# Mutating an antibody Fv against bacterial 8-oxo-dGTP diphosphatase

The target, 8-oxo-dGTP diphosphatase: MIEYTQRKNEMKRNVNIIVVFNQNKSKVLMCKRKKAPFKGLYNFVGGKIEPNEDHLQAAYRELAEETNISKTDIELIHFMDFTYYLDDTLLETYIGTLSTNVDIHGEENQLAWIKLTDDFKDLNRFAGNGNIYHILKEISLMMPF

The starting Fv: VH: QVQLQESGPGLVKPSETLSLTCTVSGFSIEDYNLHWVRQAPGKGLEWLGVIFNSGKTVYNTPFTSRLTISVDTSKNQFSLKLSSVTAADTAVYYCARRLHEYLLHWGQGTLVTVSS VL: EIVLTQSPDFQSVTPKEKVTITCRASQSVDDELHWYQQKPDQSPKLLIKHGDDLQSGIPSRFSGSGSGTDFTLTINSLEAEDAATYYCQQYDDFPVTFGQGTKLEIK

The site on the target includes a helical face from Gln57 to Glu66, Ser70 and Lys71 beside it, a strand and loop from Gly46 to Glu53, and loops carrying Lys35, Glu107 and Glu108. Numbering runs sequentially along each chain, without an antibody scheme.

All structures and binding outcomes here are computed rather than measured. Each mutant is made from, and compared with, the best design so far, called the template.

## Heavy-chain asparagine 33 to tyrosine, light-chain phenylalanine 94 to aspartate

Heavy-chain Asn33 hydrogen bonds to target Glu53 and rests against Arg61, while light-chain Phe94 lies on target Pro51. With these mutations, predicted binding drops sharply.

The tyrosine hydrogen bonds to both of the asparagine's partners and the aspartate to target Asn52, but contacts with target Pro51 and Glu50 disappear. The new bonds may not repay the lost packing.

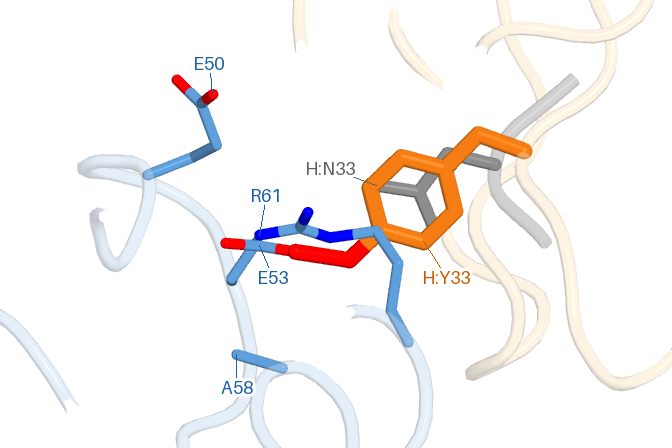
Heavy-chain asparagine 33 to tyrosine beside target Glu50, Glu53, Ala58 and Arg61, with the old side chain gray, the new orange and the target blue. The close-ups each come from a single predicted structure, whose polar contacts are dashed; only those that persist from model to model count as bonds in the text.

## Light-chain histidine 50 to aspartate

The backbone of light-chain His50 hydrogen bonds to target Lys35. Swapping in aspartate is predicted to give an about equally good binder.

The aspartate only grazes that lysine and forms no salt bridge, so the matching charge probably goes unused.

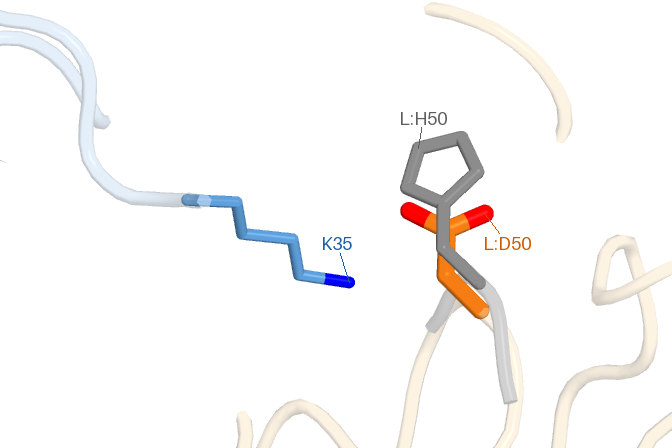
Light-chain histidine 50 to aspartate beside target Lys35.

## Heavy-chain tyrosine 59 to tryptophan, light-chain aspartate 53 to serine

Heavy-chain Tyr59 has no lasting target contact, and light-chain Asp53 just brushes target Lys34 and Lys35. Given these mutations, the model expects essentially unaltered binding.

Both replacements stay peripheral, which likely explains the tolerance.

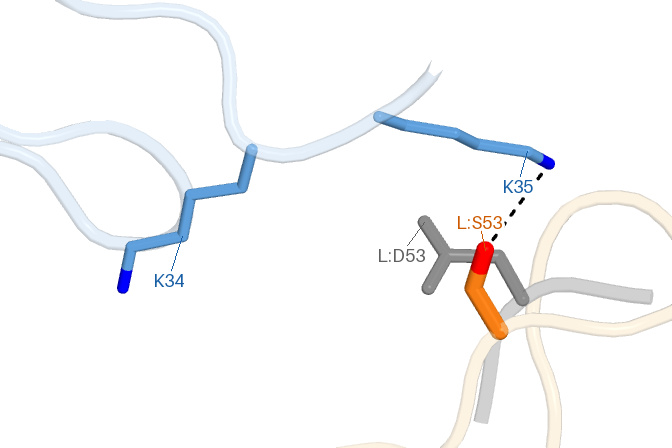
Light-chain aspartate 53 to serine near target Lys34 and Lys35.

## Heavy-chain lysine 56 to valine

Heavy-chain Lys56 lies against target Asn52 and hydrogen bonds to its backbone. Against the template, valine is predicted to make a poorer binder.

Valine hardly reaches that residue, and a branched, nonpolar side chain may suit this polar loop badly.

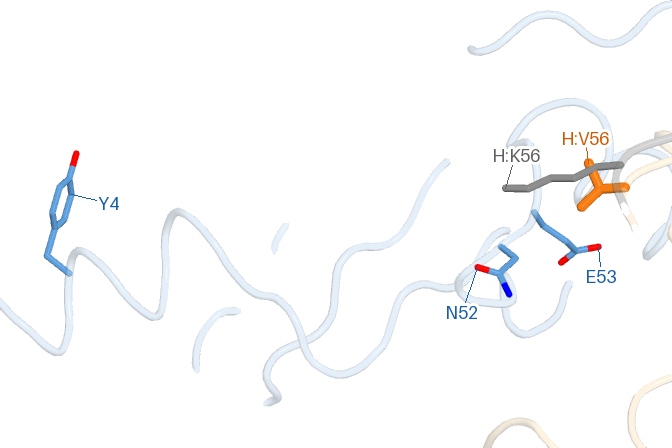
Heavy-chain lysine 56 to valine near target Tyr4, Asn52 and Glu53.

## Heavy-chain tyrosine 32 to isoleucine, phenylalanine 52 to asparagine

Heavy-chain Tyr32 covers target Ala64 and Glu65, bonding to the alanine's backbone. Heavy-chain Phe52 rests on target Glu50 and Glu53. Here computed binding falls steeply.

The complex cannot be placed reliably, so there are no new contacts to read. Probably at least one ring is an important support.

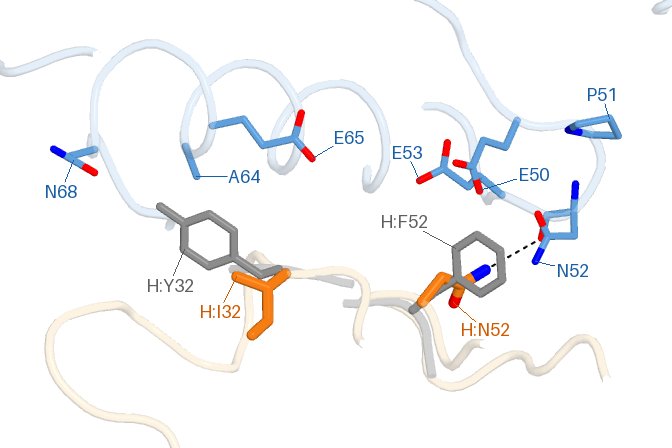
Heavy-chain tyrosine 32 to isoleucine and phenylalanine 52 to asparagine, with target Glu50, Glu53, Ala64 and Glu65.

## Heavy-chain threonine 57 to isoleucine, light-chain glutamate 32 to aspartate

Heavy-chain Thr57 makes no regular contact, while light-chain Glu32 forms a salt bridge with target Lys48. Swapping in this pair is expected to leave an equally good binder.

The isoleucine stays out of contact and the shorter acid keeps the bridge, suggesting that charge matters more than length.

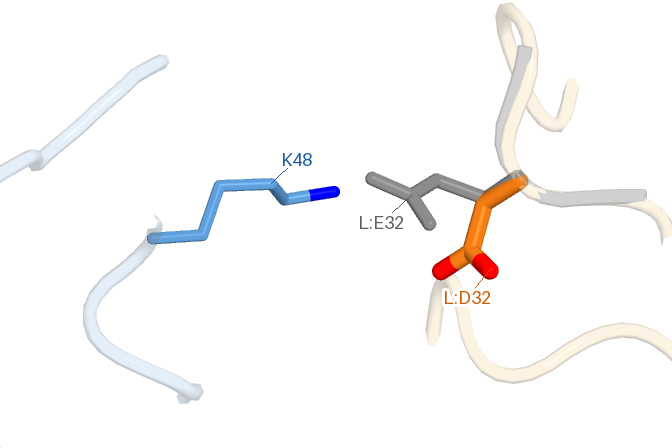
Light-chain glutamate 32 to aspartate beside target Lys48.

## Heavy-chain glutamate 30 to isoleucine, histidine 100 to lysine

Heavy-chain Glu30 bonds through its backbone to target Lys71. Heavy-chain His100 hydrogen bonds to target Glu62, touches Glu66 and bonds through its backbone to Glu65. Given both mutations, the model expects improved binding, and this mutant becomes the template.

The lysine forms salt bridges with target Glu62 and Glu66 and bonds to the Gly46 backbone, while the isoleucine adds packing against target Lys71. A full positive charge plausibly suits this acidic cluster, though either mutation could supply the gain.

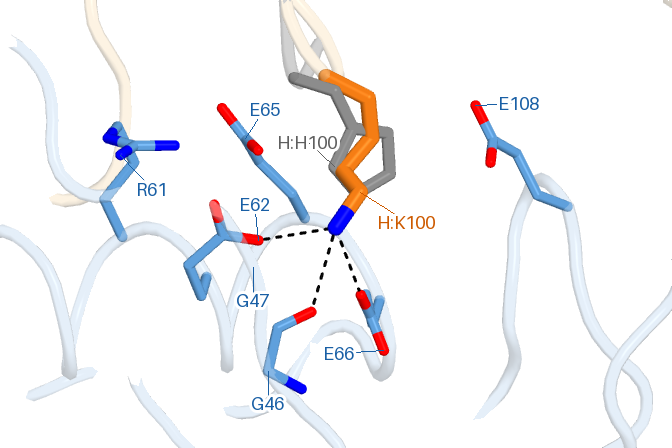
Heavy-chain histidine 100 to lysine among target Gly46, Glu62, Glu65, Glu66 and Glu108.

## Heavy-chain isoleucine 30 to histidine, lysine 56 to asparagine

Heavy-chain Ile30 lies against target Lys71, and in this template heavy-chain Lys56 only skims target Asn52. The mutant is predicted to be a poorer binder than the template.

Histidine keeps the isoleucine's contacts, and asparagine loses an already faint one. These small differences do not explain the decline.

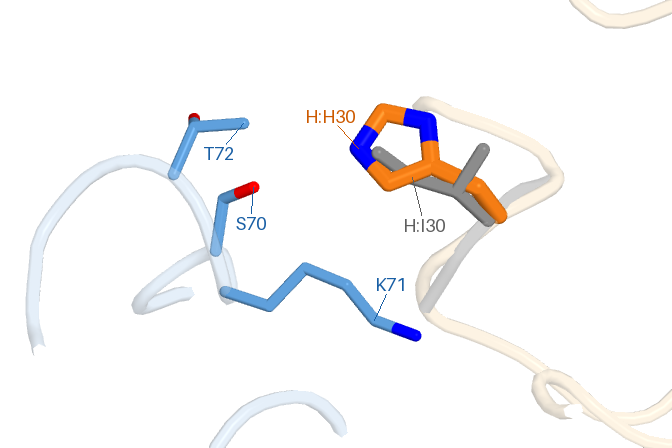
Heavy-chain isoleucine 30 to histidine near target Ser70, Lys71 and Thr72.

## Heavy-chain aspartate 31 to tyrosine, leucine 99 to serine

Heavy-chain Asp31 hydrogen bonds to target Ser70 and the Lys71 backbone. Heavy-chain Leu99 sits against target Glu65 and Glu107. With this pair, modelled binding goes down.

The Fv shifts, with the tyrosine against target Gln57, Tyr60, Arg61 and Lys71 and the serine scarcely in contact. Heavy-chain Ile30 and Tyr32 lose hydrogen bonds, so the bulky ring may be displacing its own loop.

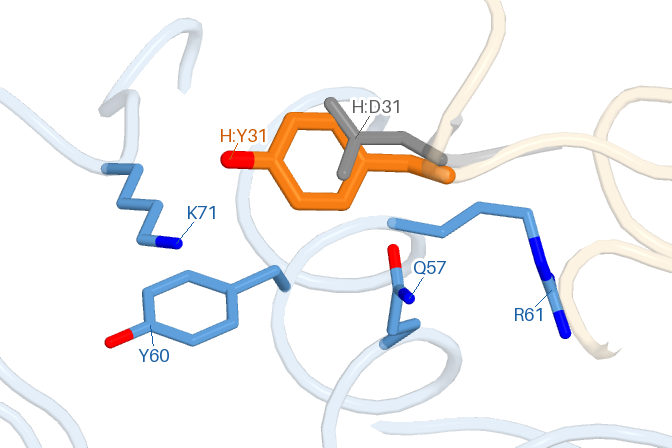
Heavy-chain aspartate 31 to tyrosine near target Gln57, Tyr60, Arg61 and Lys71, with the old binder overlaid on the new pose.

## Heavy-chain glutamate 101 to arginine

Heavy-chain Glu101 sits near two other acids, target Glu50 and Glu62. Swapping in arginine is predicted to give a stronger binder, which becomes the template.

The arginine forms a salt bridge with target Glu50 and lies along target Lys48 despite their shared charge. That lysine also gains a bridge to light-chain Asp30. Relief of repulsion between acids is a likely reason for the gain.

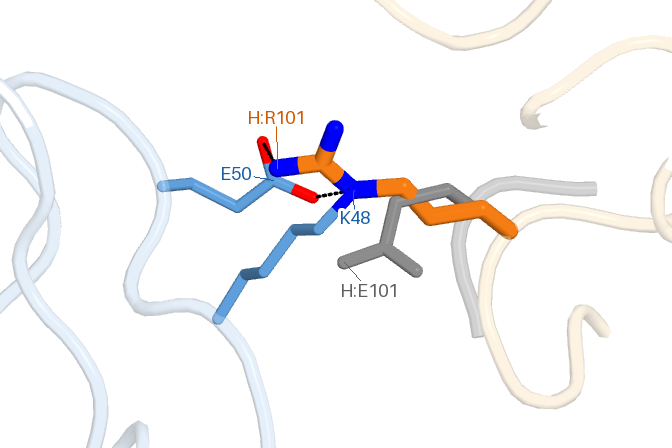
Heavy-chain glutamate 101 to arginine beside target Lys48 and Glu50.

## Heavy-chain asparagine 33 to aspartate, arginine 98 to lysine

Both original residues touch target Arg61, and heavy-chain Arg98 also bridges to target Glu50 and Glu65. Given these mutations, the model expects much the same binding.

Lysine keeps both bridges. Aspartate pairs with target Arg61 but sits near Glu50, Glu53 and Glu65, and heavy-chain Arg101 loses its bridge. Gains and losses seem to cancel.

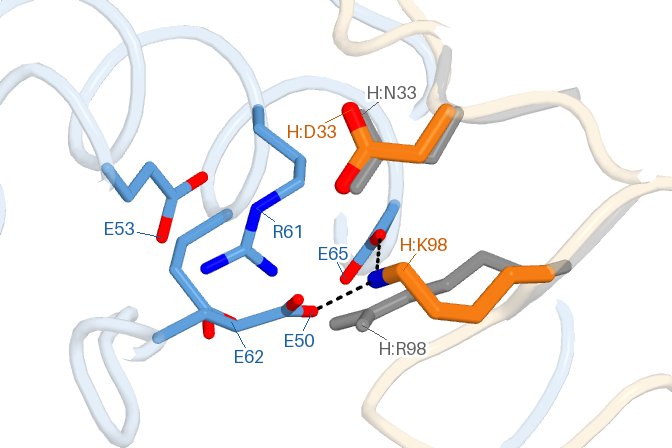
Heavy-chain asparagine 33 to aspartate and arginine 98 to lysine among target Glu50, Glu53, Arg61 and Glu65.

## Heavy-chain lysine 56 to serine

Here heavy-chain Lys56 hydrogen bonds to the backbone of target Asn52. Against the template, serine is predicted to leave binding about unchanged.

Serine makes no lasting contact, so that bond looks dispensable. Valine's earlier cost may reflect its nonpolar character or the different template.

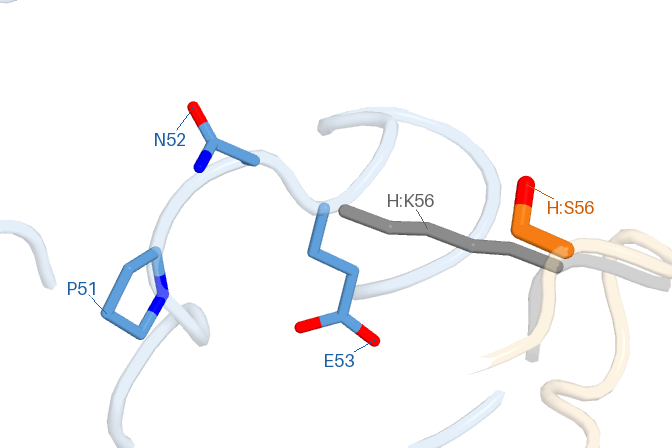
Heavy-chain lysine 56 to serine near target Pro51, Asn52 and Glu53.

## Heavy-chain aspartate 31 to tyrosine, arginine 98 to threonine

Heavy-chain Asp31 bonds to target Ser70 and Lys71, while heavy-chain Arg98 bridges to target Glu50 and Glu65. With both replaced, predicted binding goes down a long way.

Threonine loses the bridges, and tyrosine loses the bond to target Ser70. Heavy-chain Ile30 and Tyr32 again give up hydrogen bonds, which casts suspicion on the tyrosine, although it is never tested alone.

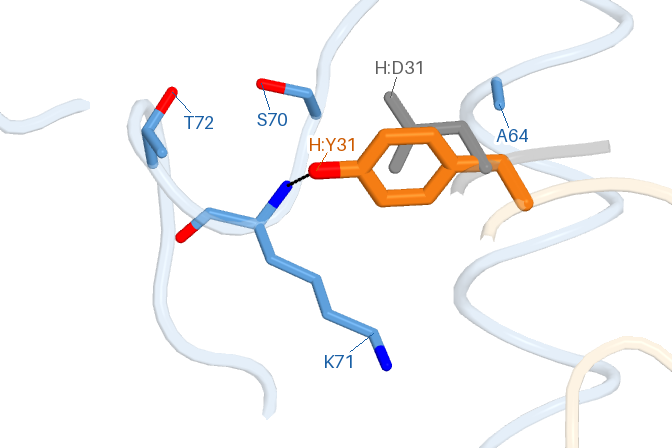
Heavy-chain aspartate 31 to tyrosine beside target Ala64, Ser70, Lys71 and Thr72.

## Heavy-chain serine 28 to leucine, arginine 98 to serine

Heavy-chain Ser28 has no stable contact. Heavy-chain Arg98 holds its salt bridges close to the positive charge of target Arg61. Swapping in this pair is predicted to make a stronger binder, and it becomes the template.

The leucine brushes target Ser70 and Thr72, and the new serine hardly reaches Glu65. Heavy-chain Asn33 gains a hydrogen bond to target Glu50, and heavy-chain Arg101 gains one to the target Ile49 backbone. Removing the arginine may ease repulsion and let neighbors settle. Threonine removes it too, however, so the contrast could lie in its branching or in the partner mutations.

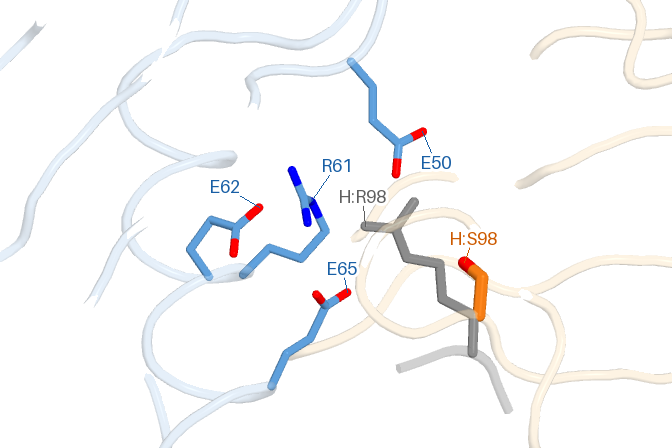
Heavy-chain arginine 98 to serine among target Glu50, Arg61, Glu62 and Glu65.

## Heavy-chain asparagine 53 to glutamate, leucine 99 to arginine

Heavy-chain Asn53 hydrogen bonds to the target Gln57 backbone and, through its own backbone, to target Lys71. Heavy-chain Leu99 rests on target Glu65. Given these mutations, the model expects greatly diminished binding.

The arginine gains a salt bridge to target Glu108. The glutamate bonds to the target Ala58 backbone, but loses both original bonds and approaches target Glu53, so repulsion may contribute.

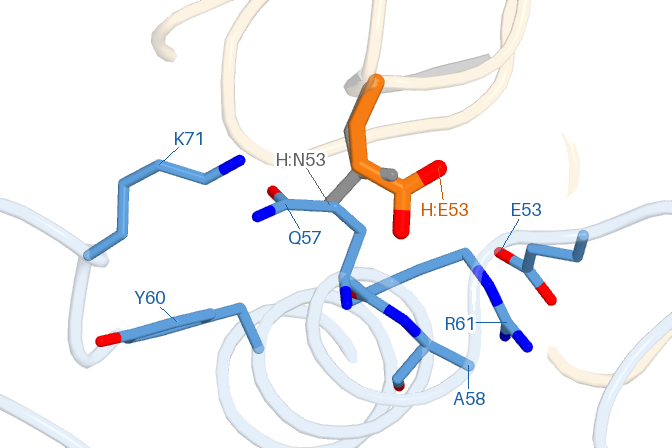
Heavy-chain asparagine 53 to glutamate near target Glu53, Gln57, Ala58 and Lys71.

## Heavy-chain asparagine 53 to arginine, arginine 101 to lysine

Heavy-chain Asn53 links target Gln57 and Lys71. Heavy-chain Arg101 lies across target Lys48 and Glu50 and bonds to the Ile49 backbone. Against the template, this is predicted to be a far poorer binder.

No dependable arrangement of the complex emerges. Arginine may be too large for the asparagine's place, but the lysine could also be responsible.

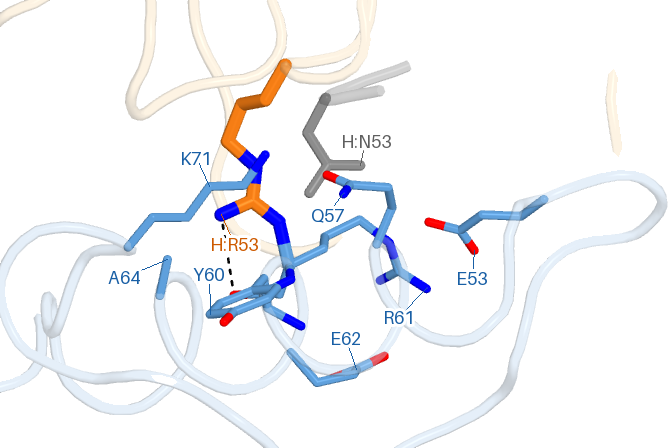
Heavy-chain asparagine 53 to arginine with target Glu53, Gln57, Tyr60, Arg61 and Lys71.

## Heavy-chain leucine 99 to glutamine, arginine 101 to histidine

Heavy-chain Leu99 touches target Glu65, and heavy-chain Arg101 spans target Lys48 to Glu50. With this pair, computed binding goes down.

Both replacements keep the packing, and glutamine adds a bond to the target Glu65 backbone. However, the bond to target Ile49 disappears, as does one between light-chain Gln55 and target Glu108. Histidine may lack the necessary reach.

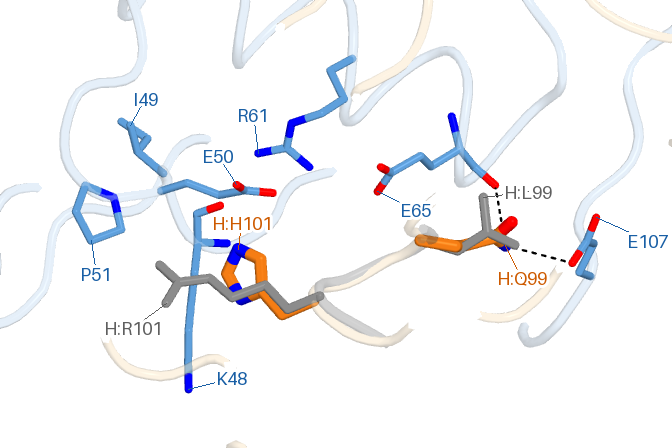
Heavy-chain leucine 99 to glutamine and arginine 101 to histidine, with target Lys48, Ile49, Glu50 and Glu65.

## The final design and what the target wants

The best design carries five heavy-chain mutations: serine 28 to leucine, glutamate 30 to isoleucine, arginine 98 to serine, histidine 100 to lysine and glutamate 101 to arginine. It is predicted to bind far better than the start, with a confidently modelled interface.

Its sequence: VH: QVQLQESGPGLVKPSETLSLTCTVSGFLIIDYNLHWVRQAPGKGLEWLGVIFNSGKTVYNTPFTSRLTISVDTSKNQFSLKLSSVTAADTAVYYCARSLKRYLLHWGQGTLVTVSS VL: EIVLTQSPDFQSVTPKEKVTITCRASQSVDDELHWYQQKPDQSPKLLIKHGDDLQSGIPSRFSGSGSGTDFTLTINSLEAEDAATYYCQQYDDFPVTFGQGTKLEIK

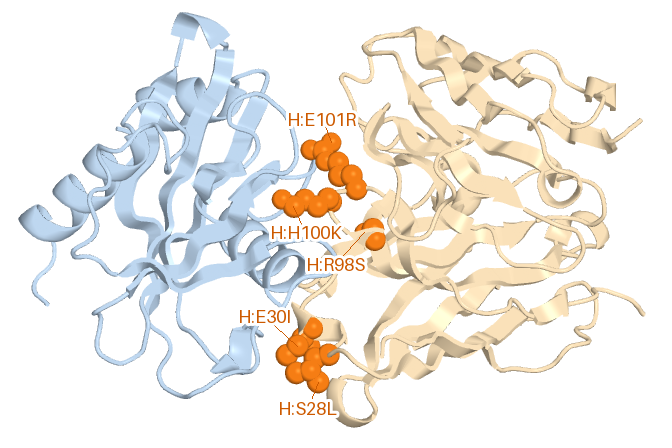
The final complex, with the target pale blue, the binder pale orange and side chains that differ from the start as orange spheres.

The predictions favor long, positive side chains at heavy-chain 100 and 101: lysine between target Glu62 and Glu66, and arginine beside target Glu50. Only the arginine's benefit is shown by a single mutation. Placement of charge seems to matter, since heavy-chain 98, next to target Arg61, can be a small serine.

Around that center, they favor keeping heavy-chain Asp31, Asn33 and Asn53 as compact hydrogen bonders, with heavy-chain Tyr32, Phe52 and Leu99 and light-chain Phe94 for packing. Light-chain acids at 30 to 32 complement target Lys48.

The predictions count against bulky residues at heavy-chain 31 and 33, long charged ones at 53, valine at 56, an acid at 101, and removal of the interface's aromatic rings. Most of those warnings come from paired mutations, so they are less certain for any one position.